# Designing a minibinder for a phosphate ABC transporter substrate-binding protein

The target was a phosphate ABC transporter substrate-binding protein from Zoogloeaceae.

Target sequence: MAIHIVTAEQGHLRQLQRDEAELLFLGRRTTAADGTPVILIDLPAGPIRDRFYLLLTGKNPQQTRAYWSRQVFTGRARPPLEAHSIEQAIEWLLQTPGTVAYLPASNGDARLRVLMRLQ

Starting binder: MKPTFKELYEELIKPQYDRLSEDYKELKKKNGGELTAEEYEELLKYFKSIMKAQSEVFEEATK

Backbone model:
Amino acid sequence: MAIHIVTAEQGHLRQLQRDEAELLFLGRRTTAADGTPVILIDLPAGPIRDRFYLLLTGKNPQQTRAYWSRQVFTGRARPPLEAHSIEQAIEWLLQTPGTVAYLPASNGDARLRVLMRLQ
Amino acid sequence: MKPTFKELYEELIKPQYDRLSEDYKELKKKNGGELTAEEYEELLKYFKSIMKAQSEVFEEATK
């Protein structure tokens, strides 16, 4: 299952390098390399989220949870906004500039721009 | 005048994350550097509730 990192087509962010994406989704940066602020959207717990973090960061779900809890407990990062569905994630992407999410490639939408493709 | 997500986050969400972090530090200090499994699970539940509230605040602010 291919996963794409996406933003709104009219959004300012045009592209995202793999190392940038990894730093963002690990909470180690809050802006893209060009200084554009990024608001991250997570999908609900499940196979899509698990595959995304494994492909991007090399972490399984248990490792991802341990990493994020540690960052938040120590005050070092703020977690992504969690959408309750793919549909809500798309809604947030379209209505709020600066949001970035990941979706299965099968959920492609002409109103969204693909910033990066993961297998 | 409608408050922004940033304003609502600073007022409603950030203090909860700050308290969570303080609770974590207090438990580690009390236990000599390690949390019990029960304490860790309780902090995770608190963390998840804050995340839910954060998403609700975002949804409200962006209507």
């Amino acid at each position: 299952m291919a996963i794409h990192i996406v933003t709104a087509e009219q959004g300012h962010l045009r592209q995202l390098q793999r190392d940038e994406a990894e730093l963002l989704f690990l909470g180690r940066r809050t802006t893209a390399a060009d200084g554009t602020p990024v608001i991250l959207i997570d999908l609900p717990a499940g196979p899509i989220r698990d595959r995304f973090y494994l492909l991007l960061t090399g972490k399984n779900p248990q490792q991802t949870r341990a990493y994020w809890s540690r960052q938040v407990f120590t005050g070092r990062a703020r977690p992504p906004l969690e959408a309750h569905s793919i549909e809500q994630a798309i809604e947030w992407l379209l209505q709020t500039p600066g949001t970035v999410a990941y979706l299965p490639a099968s959920n492609g939408d002409a109103r969204l721009r693909v910033l990066m493709r993961l297998q | 005048m409608k408050p922004t997500f940033k304003e609502l986050y600073e007022e409603l969400i950030k203090p909860q994350y700050d308290r969570l972090s303080e609770d974590y530090k207090e438990l580690k200090k009390k236990n000599g550097g390690e949390l019990t499994a029960e304490e860790y699970e309780e902090l995770l539940k608190y963390f998840k509730s804050i995340m839910k509230a954060q998403s609700e605040v975002f949804e409200e602010a962006t209507k």

All structures and outcomes here are predictions from a structural model, plausible but unverified by experiment.

## Around target F73

In trial 1, Y24S and F47L gave an interface that was likely far worse than that of the starting design, the first template. Binder Y24, on helix 1, had packed against target F73, while F47, on helix 2, had covered target S69, V72, F73 and P79. The variant had no reliable pose, perhaps because losing both rings left too little surface to enclose F73.

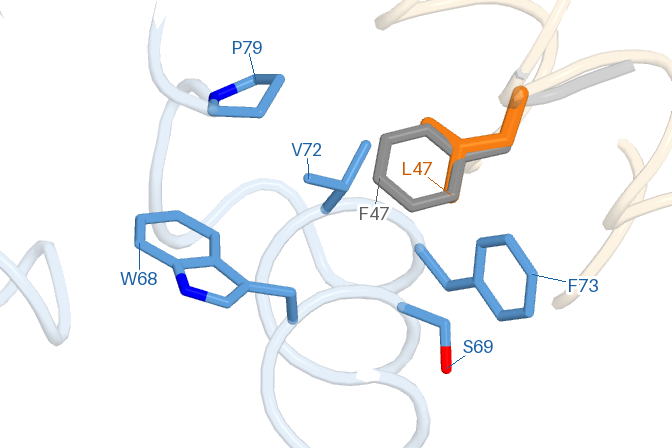
F47L overlaid on the template's pose near target V72, F73 and P79, with the old side chain gray, the new one orange and target residues blue. Each close-up shows one of several predicted models, with close polar atoms joined by dashes; a bond that most other predictions lack is treated as absent in the text.

Edited by S21Y and Y24E in trial 2, the binder was predicted to bind far less strongly. Binder S21 had hydrogen-bonded to the backbone of target F73. Tyrosine may have crowded that spot, and glutamate was a poor chemical match for the F73 ring, but no dependable pose emerged to show either effect.

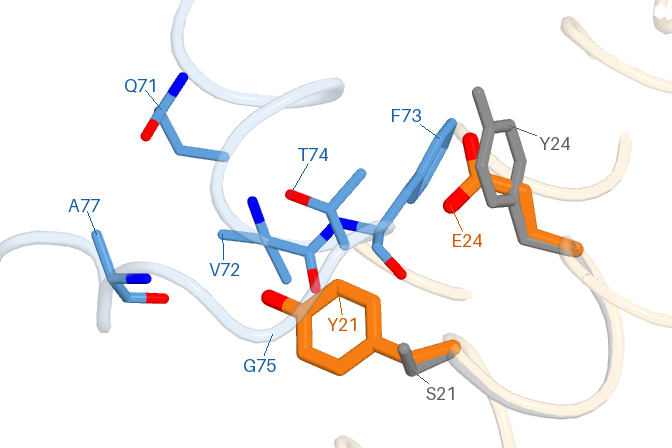
S21Y and Y24E overlaid on the template's pose beside target V72 to G75.

With S21T and Y24E installed, trial 3 was expected to prove a far inferior binder. It too could not be placed reliably. Threonine kept a small hydroxyl side chain, so suspicion fell on the shared Y24E, although neither swap was tested alone.

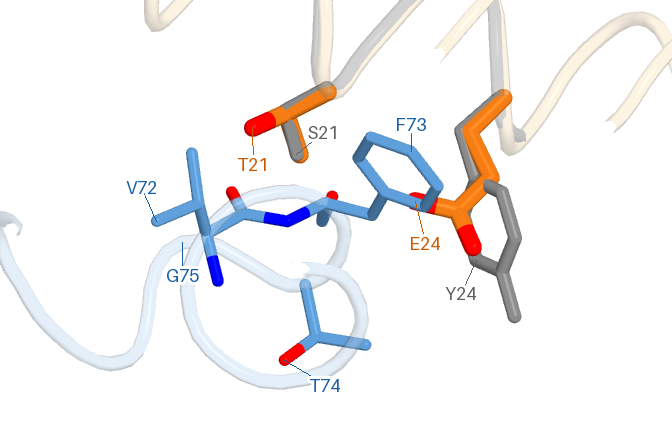
S21T and Y24E overlaid on the template's pose near target F73 and T74.

## The target's W92 patch

The interface with K14E and F58Y, trial 4, was likely far better than the template's. On helix 2, Y58 kept the phenylalanine's packing against target L81 and W92 and added a hydrogen bond to target T96. On helix 1, K14 had made no steady contact and E14 only grazed target R78, but binder D18 now formed a salt bridge with that arginine and Y17 packed against it. A few contacts elsewhere, including two with target S69, disappeared. The new hydroxyl and the more negative surface near R78 may both have helped. This variant became the template.

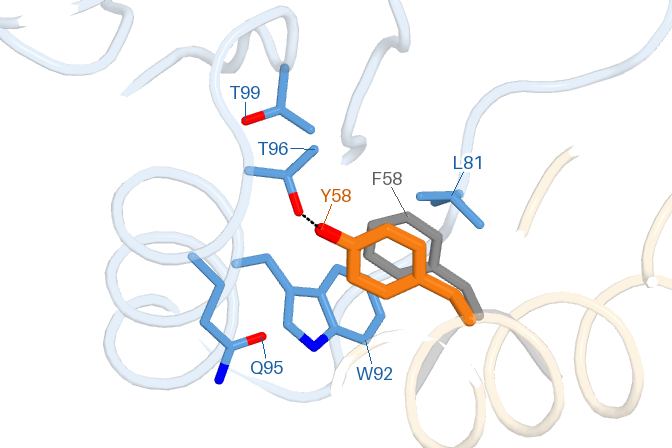
F58Y beside target L81, W92 and T96.

Swapping in Y58S and E59D for trial 5 was predicted to make the binder bind less strongly. Binder S58 still touched target L81 and W92, but hydrogen-bonded to W92 instead of T96. D59 kept the glutamate's bonds to target Q88 and W92 but lost its packing on W92. The shorter side chains probably covered this patch less fully.

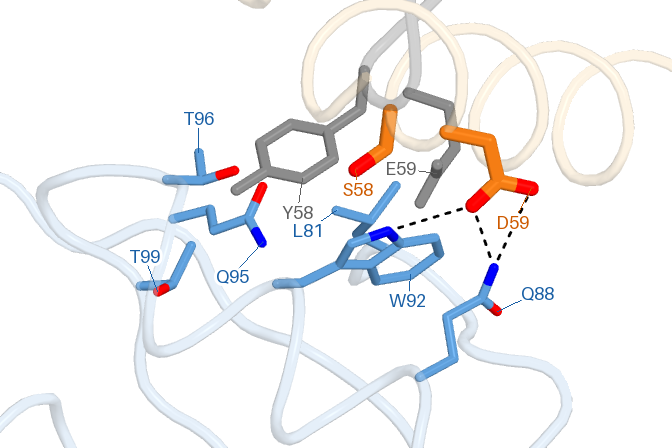
Y58S and E59D near target Q88, W92 and T96.

## Hydrogen bonds along both helices

Carrying Y40W and Q54V, both on helix 2, trial 6 was modelled as a far inferior binder. Binder Y40 had rested on target F73, and Q54 had bonded to the backbone of target P79 while packing on L81. No trustworthy pose was found. Valine cannot make that side-chain bond, and tryptophan may have been too bulky.

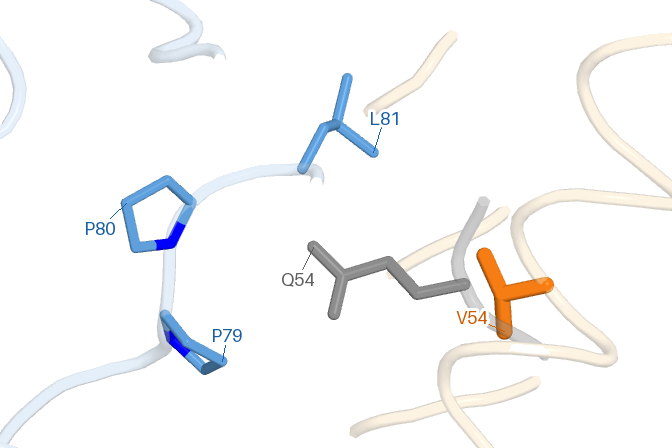
Q54V overlaid on the template's pose near target P79, P80 and L81.

Trial 7, S21T with S55E, had a likely far worse interface than the template. Binder T21 retained serine's bonds to the backbone of target V72, F73 and G75 and added packing. On helix 2, E55 traded a bond to the backbone of target E82 for contacts with target H84 and W92. The contacts did not readily explain so large a drop, though that backbone bond may have mattered.

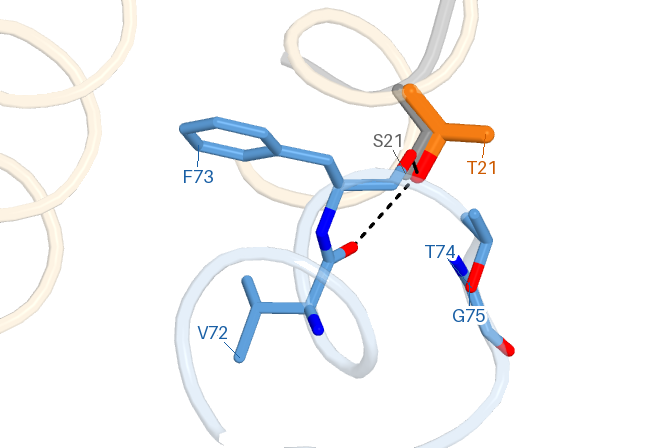
S21T against target V72, F73, T74 and G75.

When edited by Y40L and E59F in trial 8, the binder was expected to bind far less strongly. Its L40 only brushed target S69 and F73, and F59, unable to keep the bonds to target Q88 and W92, merely grazed target E91. The pose shifted, and binder S21 lost two backbone bonds. Hydrophobic replacements apparently could not hold the helices in the same register.

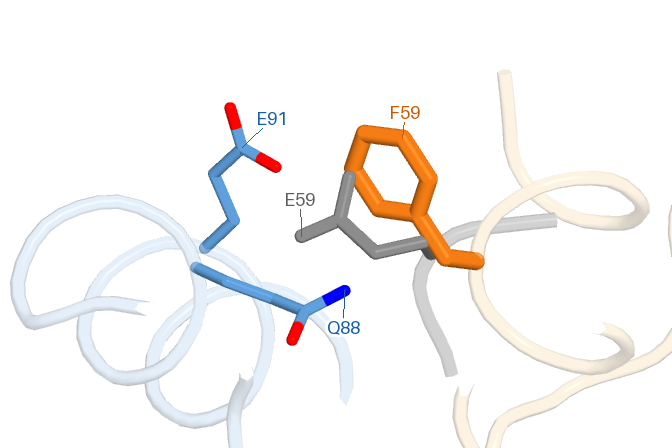
E59F near target Q88 and E91, with the old binder laid onto the new pose.

## The target surface from F73 to L81

With Y9D and Y24K on helix 1, trial 9 was predicted to prove a far inferior binder, and its pose was unresolved. Binder Y9 had scarcely reached target R78, so the loss of the Y24 ring against target F73 seemed the likelier cause. A positive charge there appeared no more suitable than a negative one.

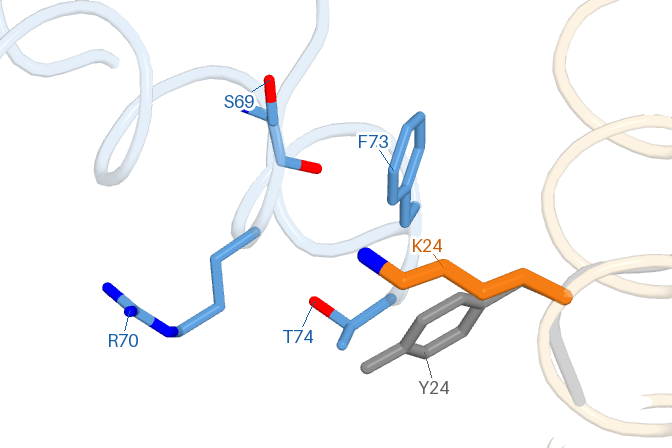
Y24K overlaid on the template's pose near target R70, F73 and T74.

For L44V and Q54H in trial 10, the interface was likely far worse than the template's. On helix 2, the shorter V44 hardly reached target F73, where leucine had packed. H54 stayed against target L81 but lost the bond to the P79 backbone. Binder E59 and T62 also lost bonds to target W92 and Q95, suggesting that the helix sat less snugly along its length.

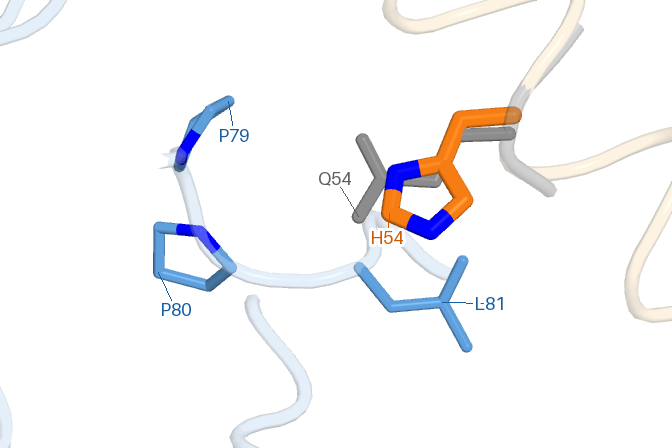
Q54H beside target P79, P80 and L81.

In trial 11, D18L and Y24S were computed to make the binder bind far less strongly. Leucine gave up the salt bridge to target R78. Binder S24 still touched target F73, but serine offers much less surface than tyrosine, and nearby S21 lost its bond to the backbone of target V72. Either swap could have contributed.

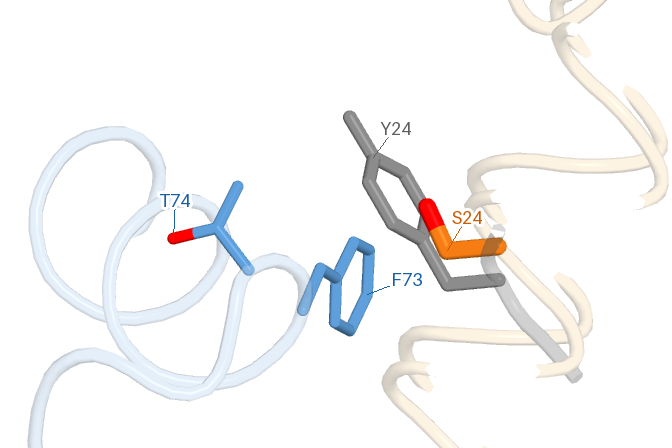
Y24S next to target F73 and T74.

Once E14R and D18N were installed, trial 12 was expected to be a far inferior binder. Binder R14 brought a positive charge close to target R78, N18 made no lasting contact in place of the salt bridge, and Y17 stopped packing on R78. Repulsion where there had been attraction was a plausible explanation.

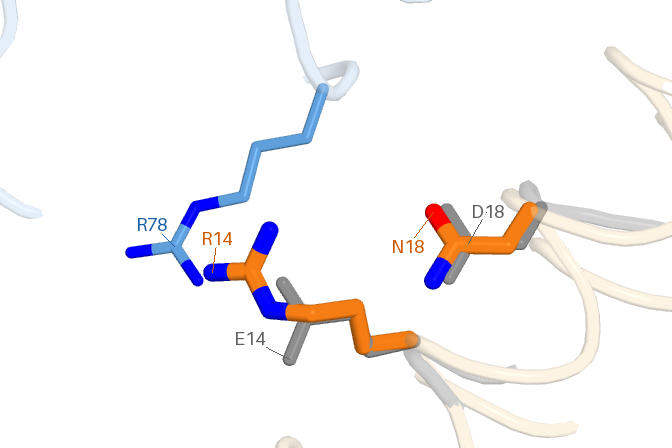
E14R and D18N near target R78.

Trial 13 combined Y9M and Y17F, for an interface likely far worse than the template's. Binder Y9 had been peripheral, whereas Y17 had lain across target V72, R78 and P79. Phenylalanine kept the ring, yet the variant found no convincing pose. The earlier contacts did not explain this.

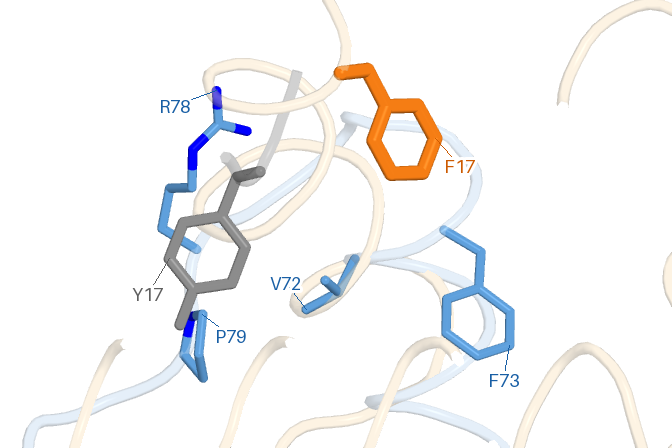
Y17F overlaid on the template's pose near target V72, R78 and P79.

## Helix 2 near target R65

Edited by L44M and F47M in trial 14, the binder was predicted to bind more strongly. Its M44 extended the leucine's contact with target F73 to R65 and S69, while M47 stayed on target V72 and F73 but left P79. Binder Y40 regained a hydrogen bond to target S69, and E41 formed a salt bridge with target R65. Flexible methionines may have let helix 2 settle closer. Both swaps were carried into the new template.

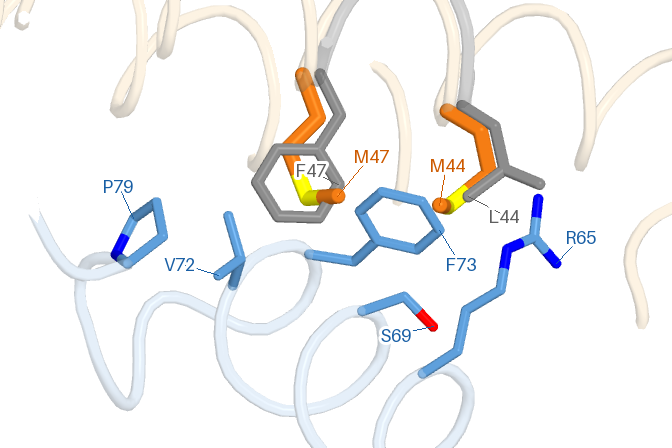
L44M and F47M against target R65, S69, V72 and F73.

With M44L and K48D in place, trial 15 was modelled as a roughly equivalent binder, so the template stayed. Binder L44 touched only target F73. D48 turned the lysine's like-charge approach to target R65 into a salt bridge, but the bridge from binder E41 disappeared. The gains and losses may have cancelled.

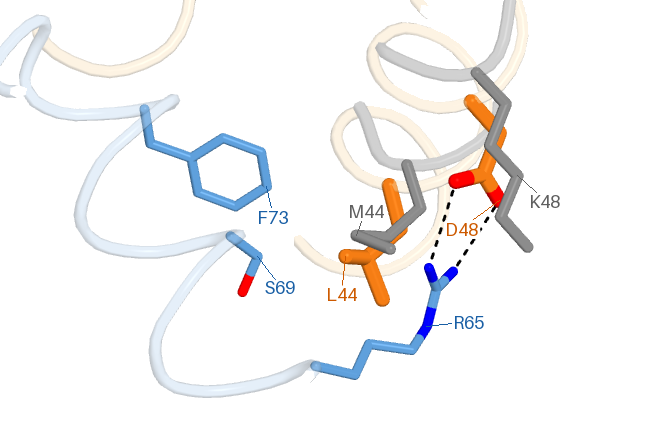
M44L and K48D near target R65, S69 and F73.

The interface with D18Q and M44L, trial 16, was likely about equal to the template's, which was again retained. Binder Q18 only grazed target R78, L44 made light contact with target R65, S69 and F73, and M47 gained packing on S69. Neither the D18 salt bridge nor methionine at 44 therefore seemed essential in this template.

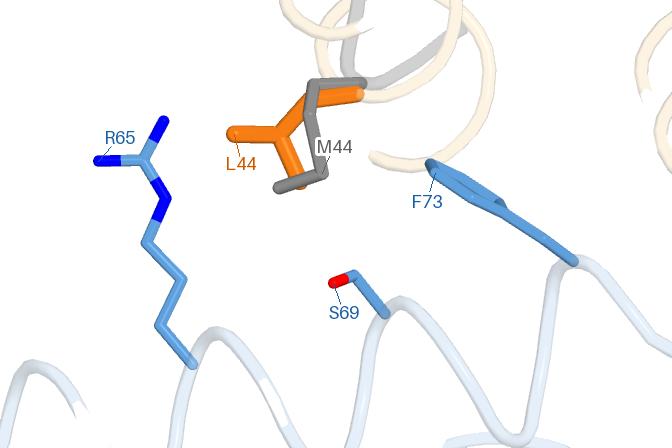
M44L beside target R65, S69 and F73.

## The target's two aromatic patches

In trial 17, Y24N and E59D were predicted to make the binder bind far less strongly, and no stable placement emerged. Binder Y24 had covered target F73 and T74, and E59 had engaged target Q88 and W92. Since D59 had kept its hydrogen bonds in trial 5, losing the Y24 ring was the more probable cause.

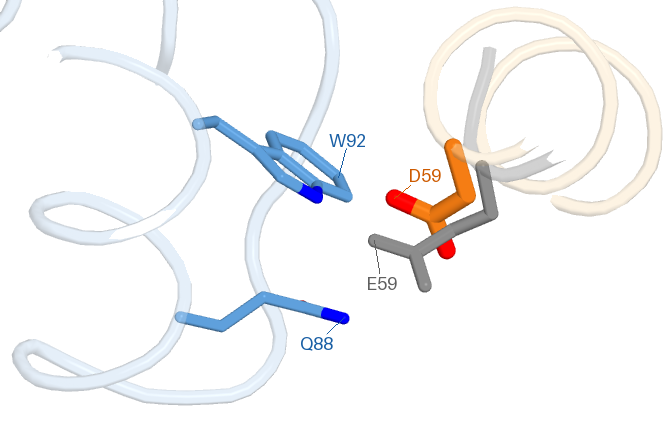
E59D overlaid on the template's pose near target Q88 and W92.

## What this target wants

The best design came from trial 14 and carried K14E, L44M, F47M and F58Y. Its interface was modelled with confidence and predicted to be far better than the starting one.

Final binder: MKPTFKELYEELIEPQYDRLSEDYKELKKKNGGELTAEEYEELMKYMKSIMKAQSEVYEEATK

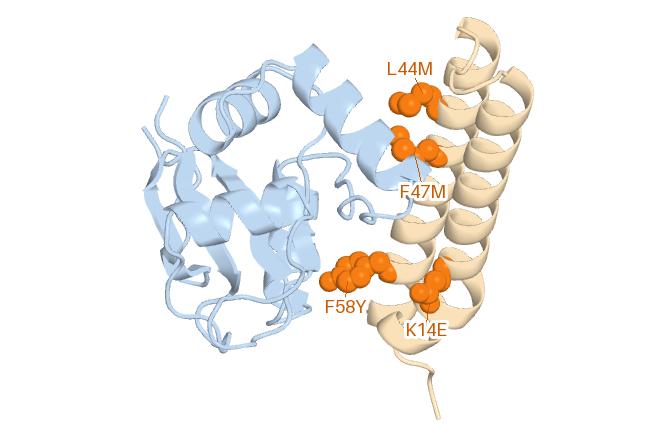
The final complex, with the target pale blue, the binder pale orange and the side chains that differ from the start as orange spheres.

The predictions favored a hydrophobic pocket around target F73, built from binder L20, Y24, Y40, L43, M44 and M47. Every replacement of Y24 with a small, polar or charged residue fared far worse, though always alongside another swap. Position 44 accepted leucine or methionine.

At the other patch, they favored binder Y58, whose ring covered target L81 and W92 while its hydroxyl reached T96, and E59, which bonded to target Q88 and W92. They also favored keeping binder S21, Q54 and S55 for hydrogen bonds to the target backbone. Beside target R78, the preferred arrangement was binder Y17 with acidic E14 and D18, both salt-bridged to it in the final model, although glutamine was tolerated at 18.

The changes to avoid, on these predictions, were stripping bulk from Y24 or Y58, sacrificing backbone hydrogen bonds, and placing positive charge next to target R78.